The starting design was a 65-residue helical minibinder that laid its second and third helices against the arginine repressor from Bdellovibrionales.

The target sequence: MAEQANSKSNVQDRLSVLRQLIRSSESSTQDELCKELRTKKFDVTQSTVSRDLRRIGAVKMTNAEGEVMYRLPEDHQPLPPHLSHDLGGLITSMQANESMIVLHTTPGSASLVARHIDSLRSTIGILGTIAGDDTIFVVPASVRNITAAIQKIKEEF

The starting binder: SPEESAEIDAALAEVEAELGAAFPDEWRELENDVRILQSVGVEAEKIKAYIAWRQELLRRMRANQ

Predicted starting complex, target first:
């Protein structure tokens, strides 16, 4: 049956998308995740999303503002000390094209700055960074988020 | 202060002794990061916390090899 075969593929794809949504969101309720999965053409119910969250090991957390968010177990890695405000002066420019944000830093500072950007990736809405000596490429979680991500970096650094 | 600088250097030396042979490039990067943090006036306690954080990450990398 074509529908059952699509359901099996759909489950694997759905779990992958669910992980991506959790990593890209600073705050996501189960209802919001359900809506976002439906936007991605998955026909899901609240109970399906609840089971999916358990399958991937997601944990429900309340942040300091009282917002509910889900996190994955690998996101429990130790975080650096809060140094971002001390590092802002090392950033010499920040620009973006349609797809990526590019930061420049003082010589030798890029990896230090990038590690602290990465520690805030859910807050900023990014997938990650790559750093050279004086240049950081920042990959936004969505190209629609680029302007918001830039604003968040400016606020945090 | 010379005492704070000595404490930072001791923390760096501890990481080098434990992990430097396994991760020579990462050690050099850490040393560079620490000198940048010193140059911008970060408090010594925050610098030591940063060193401890990097040391833990390297320990995890070694354990996963």
């Amino acid at each position: 049956m074509a529908e059952q075969a699509n359901s099996k593929s759909n489950v694997q794809d759905r779990l992958s998308v669910l992980r991506q949504l959790i990593r890209s969101s600073e705050s996501s309720t189960q209802d919001e995740l359900c809506k976002e999965l439906r936007t991605k053409k998955f026909d899901v119910t609240q109970s399906t999303v609840s089971r999916d969250l358990r399958r991937i090991g997601a944990v429900k957390m309340t942040n300091a503002e009282g917002e509910v968010m889900y996190r994955l177990p690998e996101d429990h890695q130790p975080l650096p000390p809060h140094l971002s405000h001390d590092l802002g002066g090392l950033i010499t420019s920040m620009q973006a094209n349609e797809s990526m944000i590019v930061l420049h830093t003082t010589p030798g500072s890029a990896s230090l700055v990038a590690r602290h950007i990465d520690s805030l990736r859910s807050t900023i809405g990014i997938l990650g960074t790559i750093a050279g000596d004086d240049t950081i490429f920042v990959v936004p979680a969505s190209v629609r988020n680029i302007t918001a991500a830039i604003q968040k970096i400016k606020e945090e650094f | 202060s010379p005492e704070e600088s000595a404490e930072i250097d001791a923390a760096l030396a501890e990481v080098e002794a434990e992990l430097g042979a396994a991760f020579p490039d990462e050690w050099r990067e850490l040393e560079n990061d620490v000198r940048i943090l010193q140059s911008v006036g970060v408090e010594a306690e925050k610098i030591k916390a940063y060193i401890a954080w990097r040391q833990e990450l390297l320990r995890r990398m070694r354990a996963n090899q």

Every structure and binding outcome here was a computational prediction, and none came from an assay.

On helix 2, the binder's Ile36 and Leu37 met a hydrophobic patch formed by target Leu83, Leu90 and Leu112. On helix 3, its Tyr50 reached the same patch, while Trp53 lay along a proline-rich target loop, Pro78 to Pro81. Binder Glu29 and Asp33 formed salt bridges with target Arg115, as did binder Lys46 with target Asp86.

In round one, under p.Glu29Phe/p.Arg54Val, predicted affinity moved downward. Glu29 had bonded to target Ser111 and Arg115, whereas Phe29 rested on target Gln77 in a shifted pose. Val54 removed a positive charge near Arg115 but made no lasting contact. Neither mutation could be blamed alone, and the starting design remained the running best.

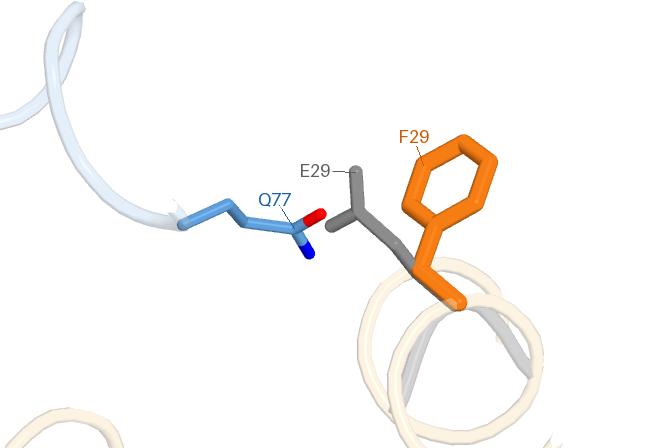
Here is p.Glu29Phe by target Gln77, with the old side chain gray, the new one orange and the target blue. Each close-up shows one of several predicted models, with close polar atoms joined by dashes; the discussion ignores those that don't recur across predictions.

The binder bearing p.Trp53Phe/p.Leu57Trp was predicted to stick about as well as the running best, and was not kept. Phe53 only grazed target Pro78, where tryptophan had covered the loop, while Trp57 traded Pro78 for target Gln77. Gains and losses may have cancelled.

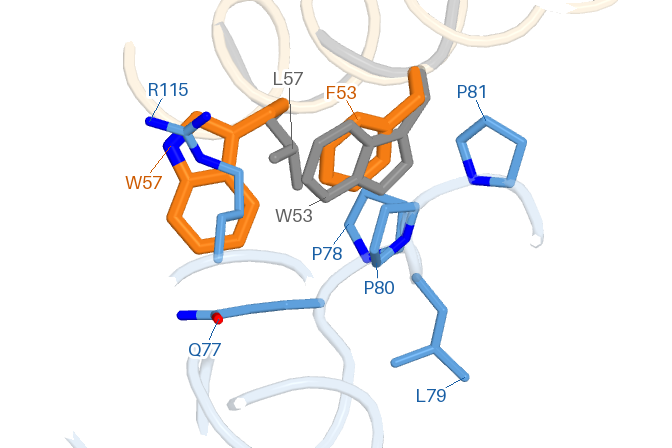
The pair p.Trp53Phe/p.Leu57Trp appears with target Gln77 to Pro81 and Arg115.

In round three, p.Tyr50Leu/p.Trp53Tyr made the modeled binder bind worse. Tyr50 had touched target Pro81, Leu83, Leu112 and His116 and hydrogen-bonded to Arg115. The smaller Leu50 lay against target Leu79 and Pro80 instead, and the pose shifted, bringing Tyr53 to target Met61.

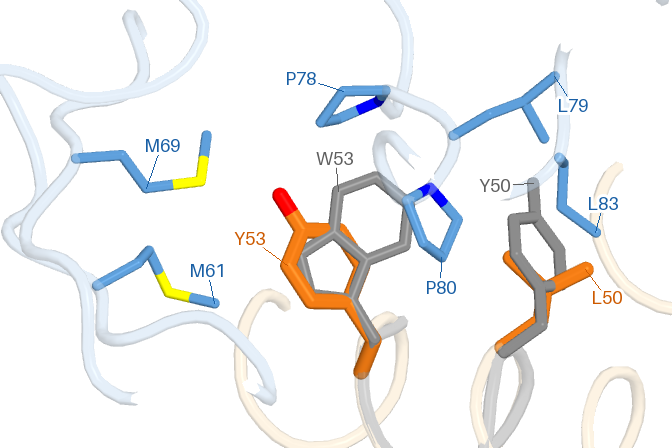
Target Met61, Pro78 to Pro80 and Leu83 are drawn around p.Tyr50Leu/p.Trp53Tyr.

The expected effect of p.Trp53Tyr alone on affinity was beneficial, and it entered the running best. Tyrosine kept the packing along the target loop and Arg115, and binder Tyr50 now leaned on that arginine too. A hydrogen bond to the target's Pro78 backbone and the salt bridge from binder Asp33 were lost, so the contacts did not fully explain the gain. The comparison did point to Leu50 as the liability in round three.

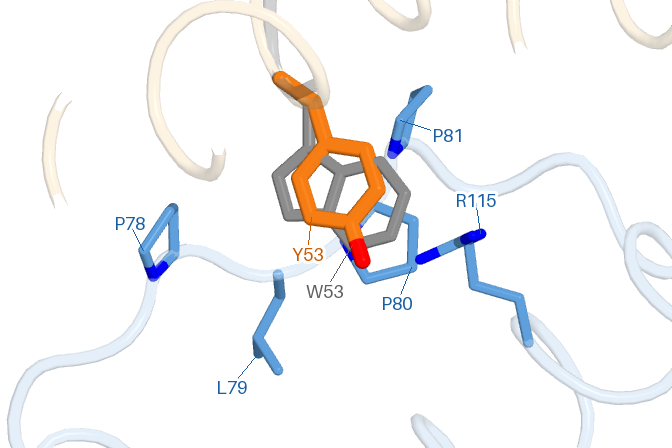
This is p.Trp53Tyr beside target Pro78 to Pro81 and Arg115.

The modeled complex suggested that p.Glu31Gln left binding about unchanged. Neither side chain at this helix 2 position held a contact with the target, and the mutation was set aside.

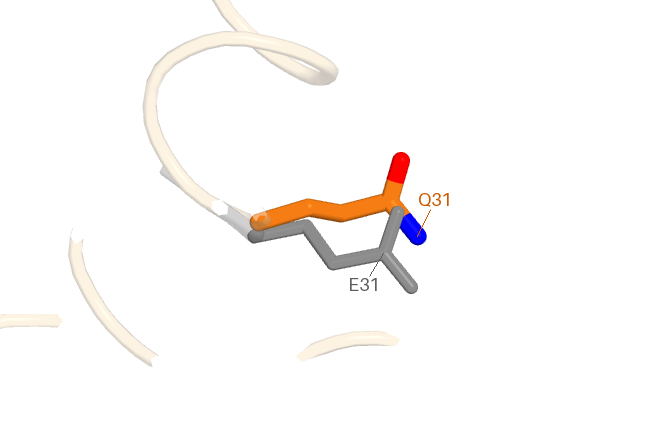
Around p.Glu31Gln, no target residue is near enough to draw.

Under p.Asp33Asn/p.Ile36Glu, computed affinity fell steeply, and the binder could not be placed reliably. Asp33 had rested on target Leu112, and Ile36 on Leu90, Ser109 and Leu112. Burying a carboxylate among leucines was a plausible cause, though it was not tested separately.

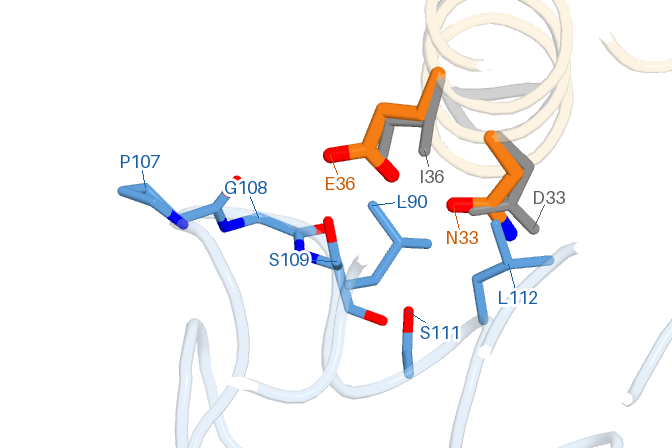
The pair p.Asp33Asn/p.Ile36Glu is laid onto the earlier pose, near target Leu90, Ser109 and Leu112.

In round seven, the binder bearing p.Glu29Asp/p.Arg60Ile was predicted to stick better than the running best, and both mutations were carried forward. The shorter Asp29 let go of target Ser111 and Arg115. On helix 3, Ile60 kept arginine's contact with target Pro78 but lost its hydrogen bond to the His76 backbone. A nonpolar side chain may have suited the proline, but the contacts alone offered no explanation.

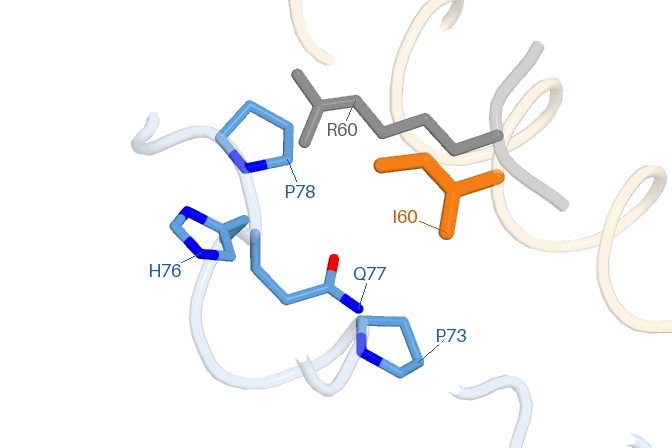
Here p.Arg60Ile is shown with target Pro73 and His76 to Pro78.

Next, p.Ile36Met/p.Tyr53Arg made predicted binding far worse, leaving no trustworthy pose. A branched side chain on the target's leucines and a ring on its prolines had both become long, flexible chains, one of them charged. Either could have spoiled the fit.

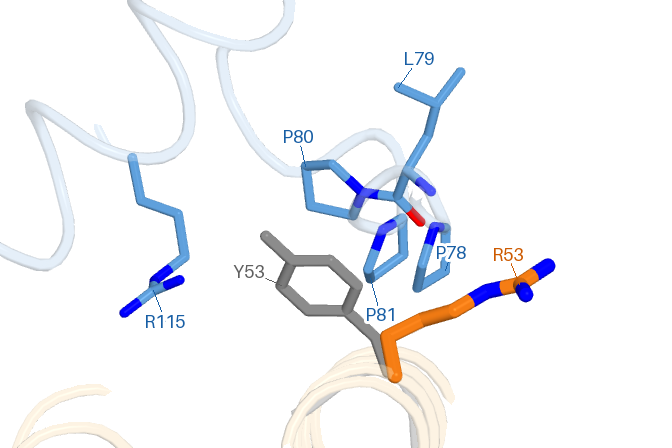
On the earlier pose, p.Tyr53Arg is drawn by target Pro78 to Pro81 and Arg115.

For p.Ala49Leu/p.Leu57Glu, the expected effect on affinity was beneficial, and the pair joined the running best. Leu49 offered target Pro81 a larger nonpolar surface than alanine had. Glu57 exchanged leucine's packing on target Pro78 for a salt bridge with Arg115. That arginine lost its contacts with binder Tyr50 and now met Tyr53 through a hydrogen bond rather than packing. Either mutation might have supplied the gain.

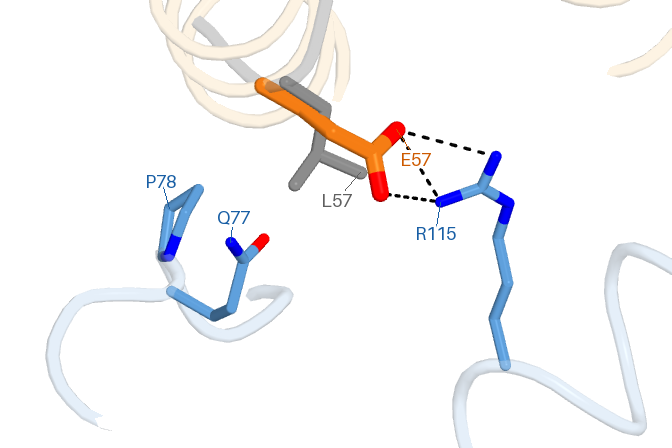
Target Gln77, Pro78 and Arg115 accompany p.Leu57Glu.

In round ten, the model suggested that p.Tyr50His/p.Tyr53Trp greatly loosened binding. His50 hydrogen-bonded to target His116 but gave up Pro81 and Leu112. Trp53 packed broadly and bonded to the target's Pro78 backbone, losing tyrosine's hydrogen bond to Arg115. The new contacts apparently could not replace the old ones.

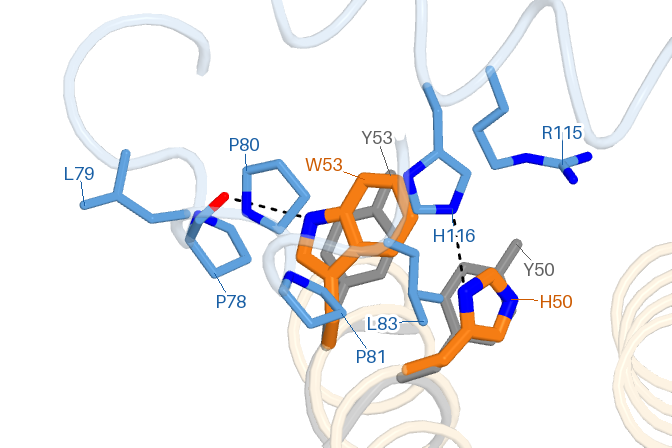
This view shows p.Tyr50His/p.Tyr53Trp with target Pro78 to Pro81, Leu83, Arg115 and His116.

Under p.Asn64Leu, predicted affinity hardly moved, and the running best stood. Asn64, at the end of helix 3, had brushed target Val59, while leucine settled on target Pro73. This contact was probably too peripheral to matter.

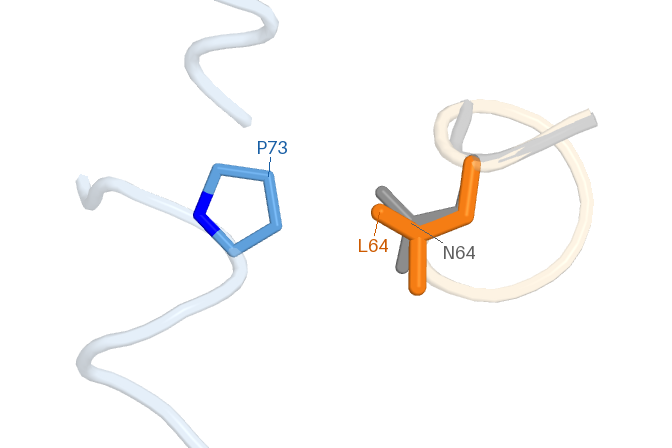
Here is p.Asn64Leu next to target Pro73.

The binder bearing p.Tyr50Gln/p.Ile60Leu was expected to stick far worse than the running best, and its placement was uncertain. Leucine was a modest change from the isoleucine on target Pro78, so suspicion fell on losing the Tyr50 ring from the hydrophobic patch, though the pair could not prove it.

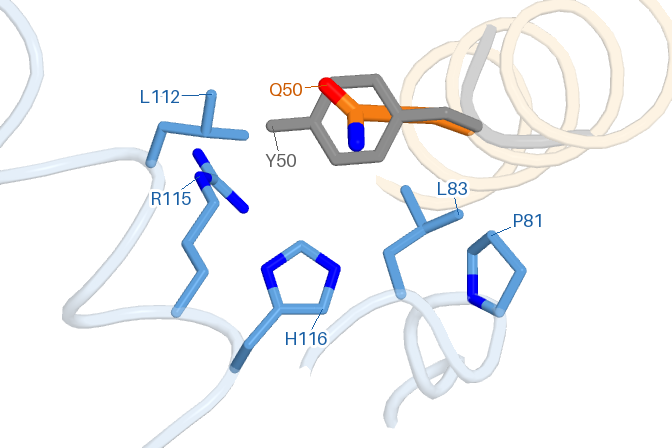
Laid onto the earlier pose, p.Tyr50Gln appears among target Pro81, Leu83, Leu112, Arg115 and His116.

In round thirteen, p.Tyr53Phe/p.Glu57Asp made computed binding worse. Phe53 kept most of the loop packing but had no hydroxyl for target Arg115, and the shorter Asp57 lost its salt bridge to the same residue. Binder Asp33 and Tyr50 bonded to the arginine instead, seemingly without making up the difference.

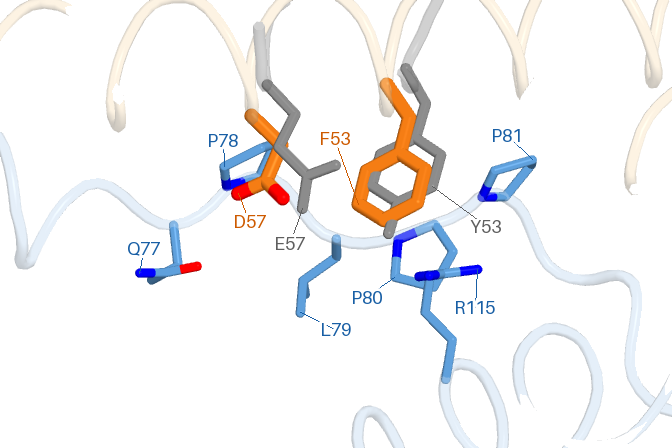
The pair p.Tyr53Phe/p.Glu57Asp is drawn with target Gln77 to Pro81 and Arg115.

The predicted effect of p.Lys46Tyr/p.Asn64Trp on affinity was strongly detrimental. Tyr46 found hydrogen bonds to target His116 and the Pro81 backbone, and Trp64 lay on target Val59 and Pro73. However, the salt bridge to target Asp86 disappeared, and binder Leu37 and Tyr50 came away from target Leu83. Those losses probably outweighed the additions.

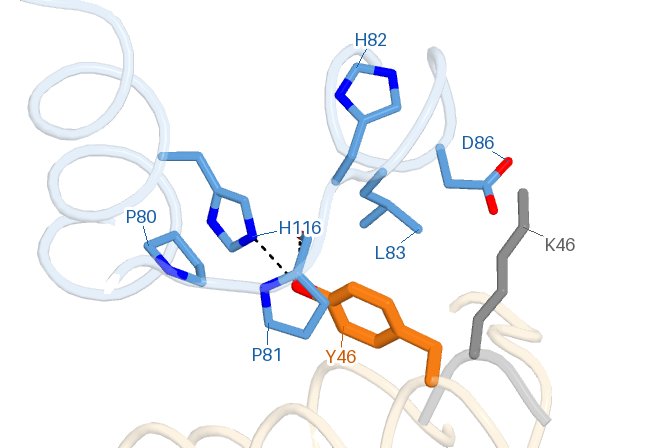
Target Pro80 to Leu83, Asp86 and His116 are shown around p.Lys46Tyr.

The modeled complex suggested that p.Tyr53Trp/p.Asn64Gln loosened binding sharply. Gln64 merely skimmed target Pro73. Trp53 again bonded to the target's Pro78 backbone, while Arg115 lost its bonds to binder positions 53 and 57 and turned to Asp33 and Tyr50. The echo of round thirteen hinted that it mattered which residues held this arginine.

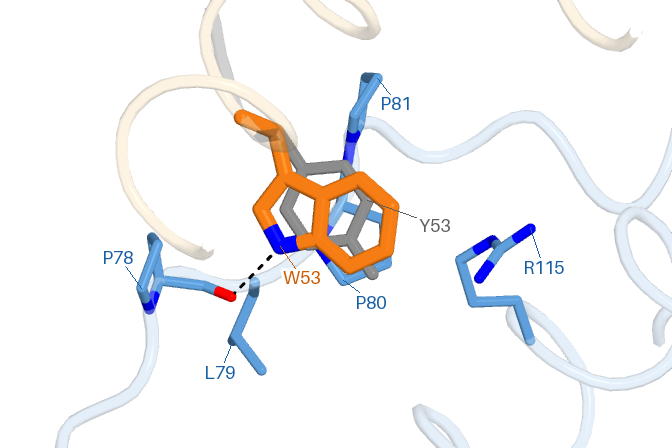
This is p.Tyr53Trp with target Pro78 to Pro81 and Arg115.

Under p.Leu37Tyr/p.Tyr53Val, predicted affinity dropped a long way, and no dependable pose emerged. Tyrosine may have crowded the space where Leu37 met target Leu83 and Leu112, and valine was probably too short to cover the proline loop.

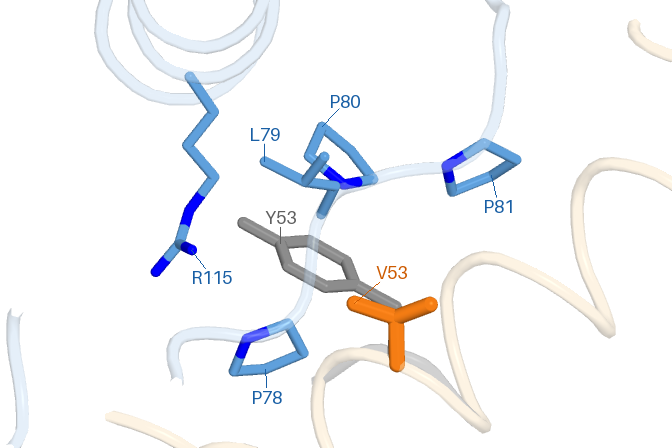
Here p.Tyr53Val is placed on the earlier pose, beside target Pro78 to Pro81 and Arg115.

The binder bearing p.Ile36Gln/p.Lys46Ile was computed to stick much worse than the running best, with no convincing bound arrangement. Gln36 would have put a polar amide against the target's leucines, and Ile46 could not pair with target Asp86. Both were plausible costs.

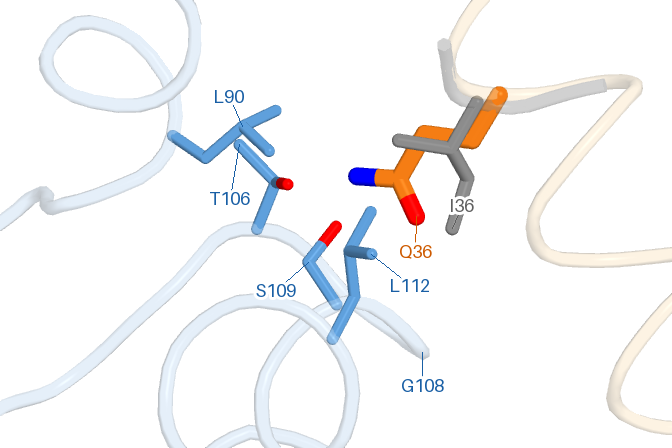
The earlier pose frames p.Ile36Gln with target Leu90, Ser109 and Leu112.

In round eighteen, p.Tyr53Glu made predicted binding far worse. Glutamate only grazed target Ala64, Pro80 and His82. The pose shifted, taking binder Leu49 and Tyr50 off target Pro81 and binder Leu37 off target Leu112. Because this mutation came alone, it suggested that Tyr53 helped seat the whole interface.

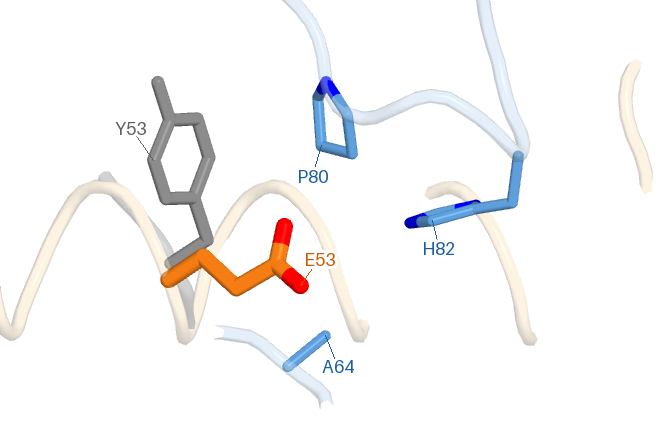
Target Ala64, Pro80 and His82 are drawn with p.Tyr53Glu.

The best design overall carried p.Glu29Asp/p.Ala49Leu/p.Trp53Tyr/p.Leu57Glu/p.Arg60Ile. It was predicted to bind far better than the start, through a confidently modeled interface.

Its sequence: SPEESAEIDAALAEVEAELGAAFPDEWRDLENDVRILQSVGVEAEKIKLYIAYRQEELRIMRANQ

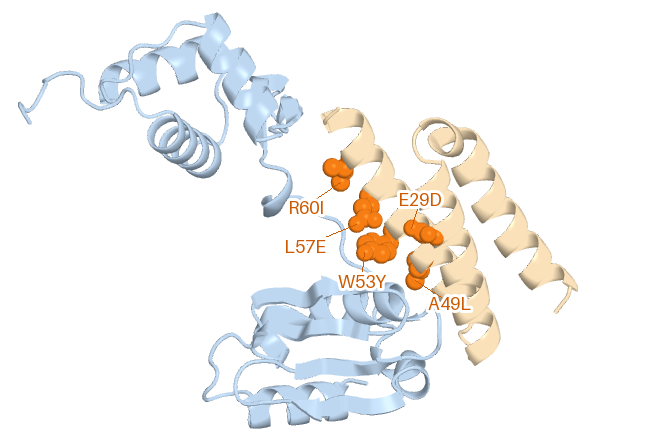
The whole final complex has the target in pale blue and the binder in pale orange, with mutated side chains as orange spheres.

So what did this target want? The predictions favored aliphatic side chains at binder positions 36 and 37, with Tyr50, over the target's leucine patch, flanked by Val40 on target Leu90 and Lys46 paired with target Asp86. Along the proline loop they favored tyrosine at binder position 53, the only gain traced to a single mutation, with nonpolar Leu49 and Ile60 on either side. For target Arg115, they favored a hydrogen bond from Tyr53 and a salt bridge from Glu57.

The predictions argued against charge or a larger ring at binder position 53. On the weaker evidence of paired mutations, they also argued against polar residues at 36, a bulky ring at 37, a small side chain at 53, a shorter acid at 57, and replacing Lys46 or Tyr50. Single mutations outside the core, at binder positions 31 and 64, offered no predicted gain.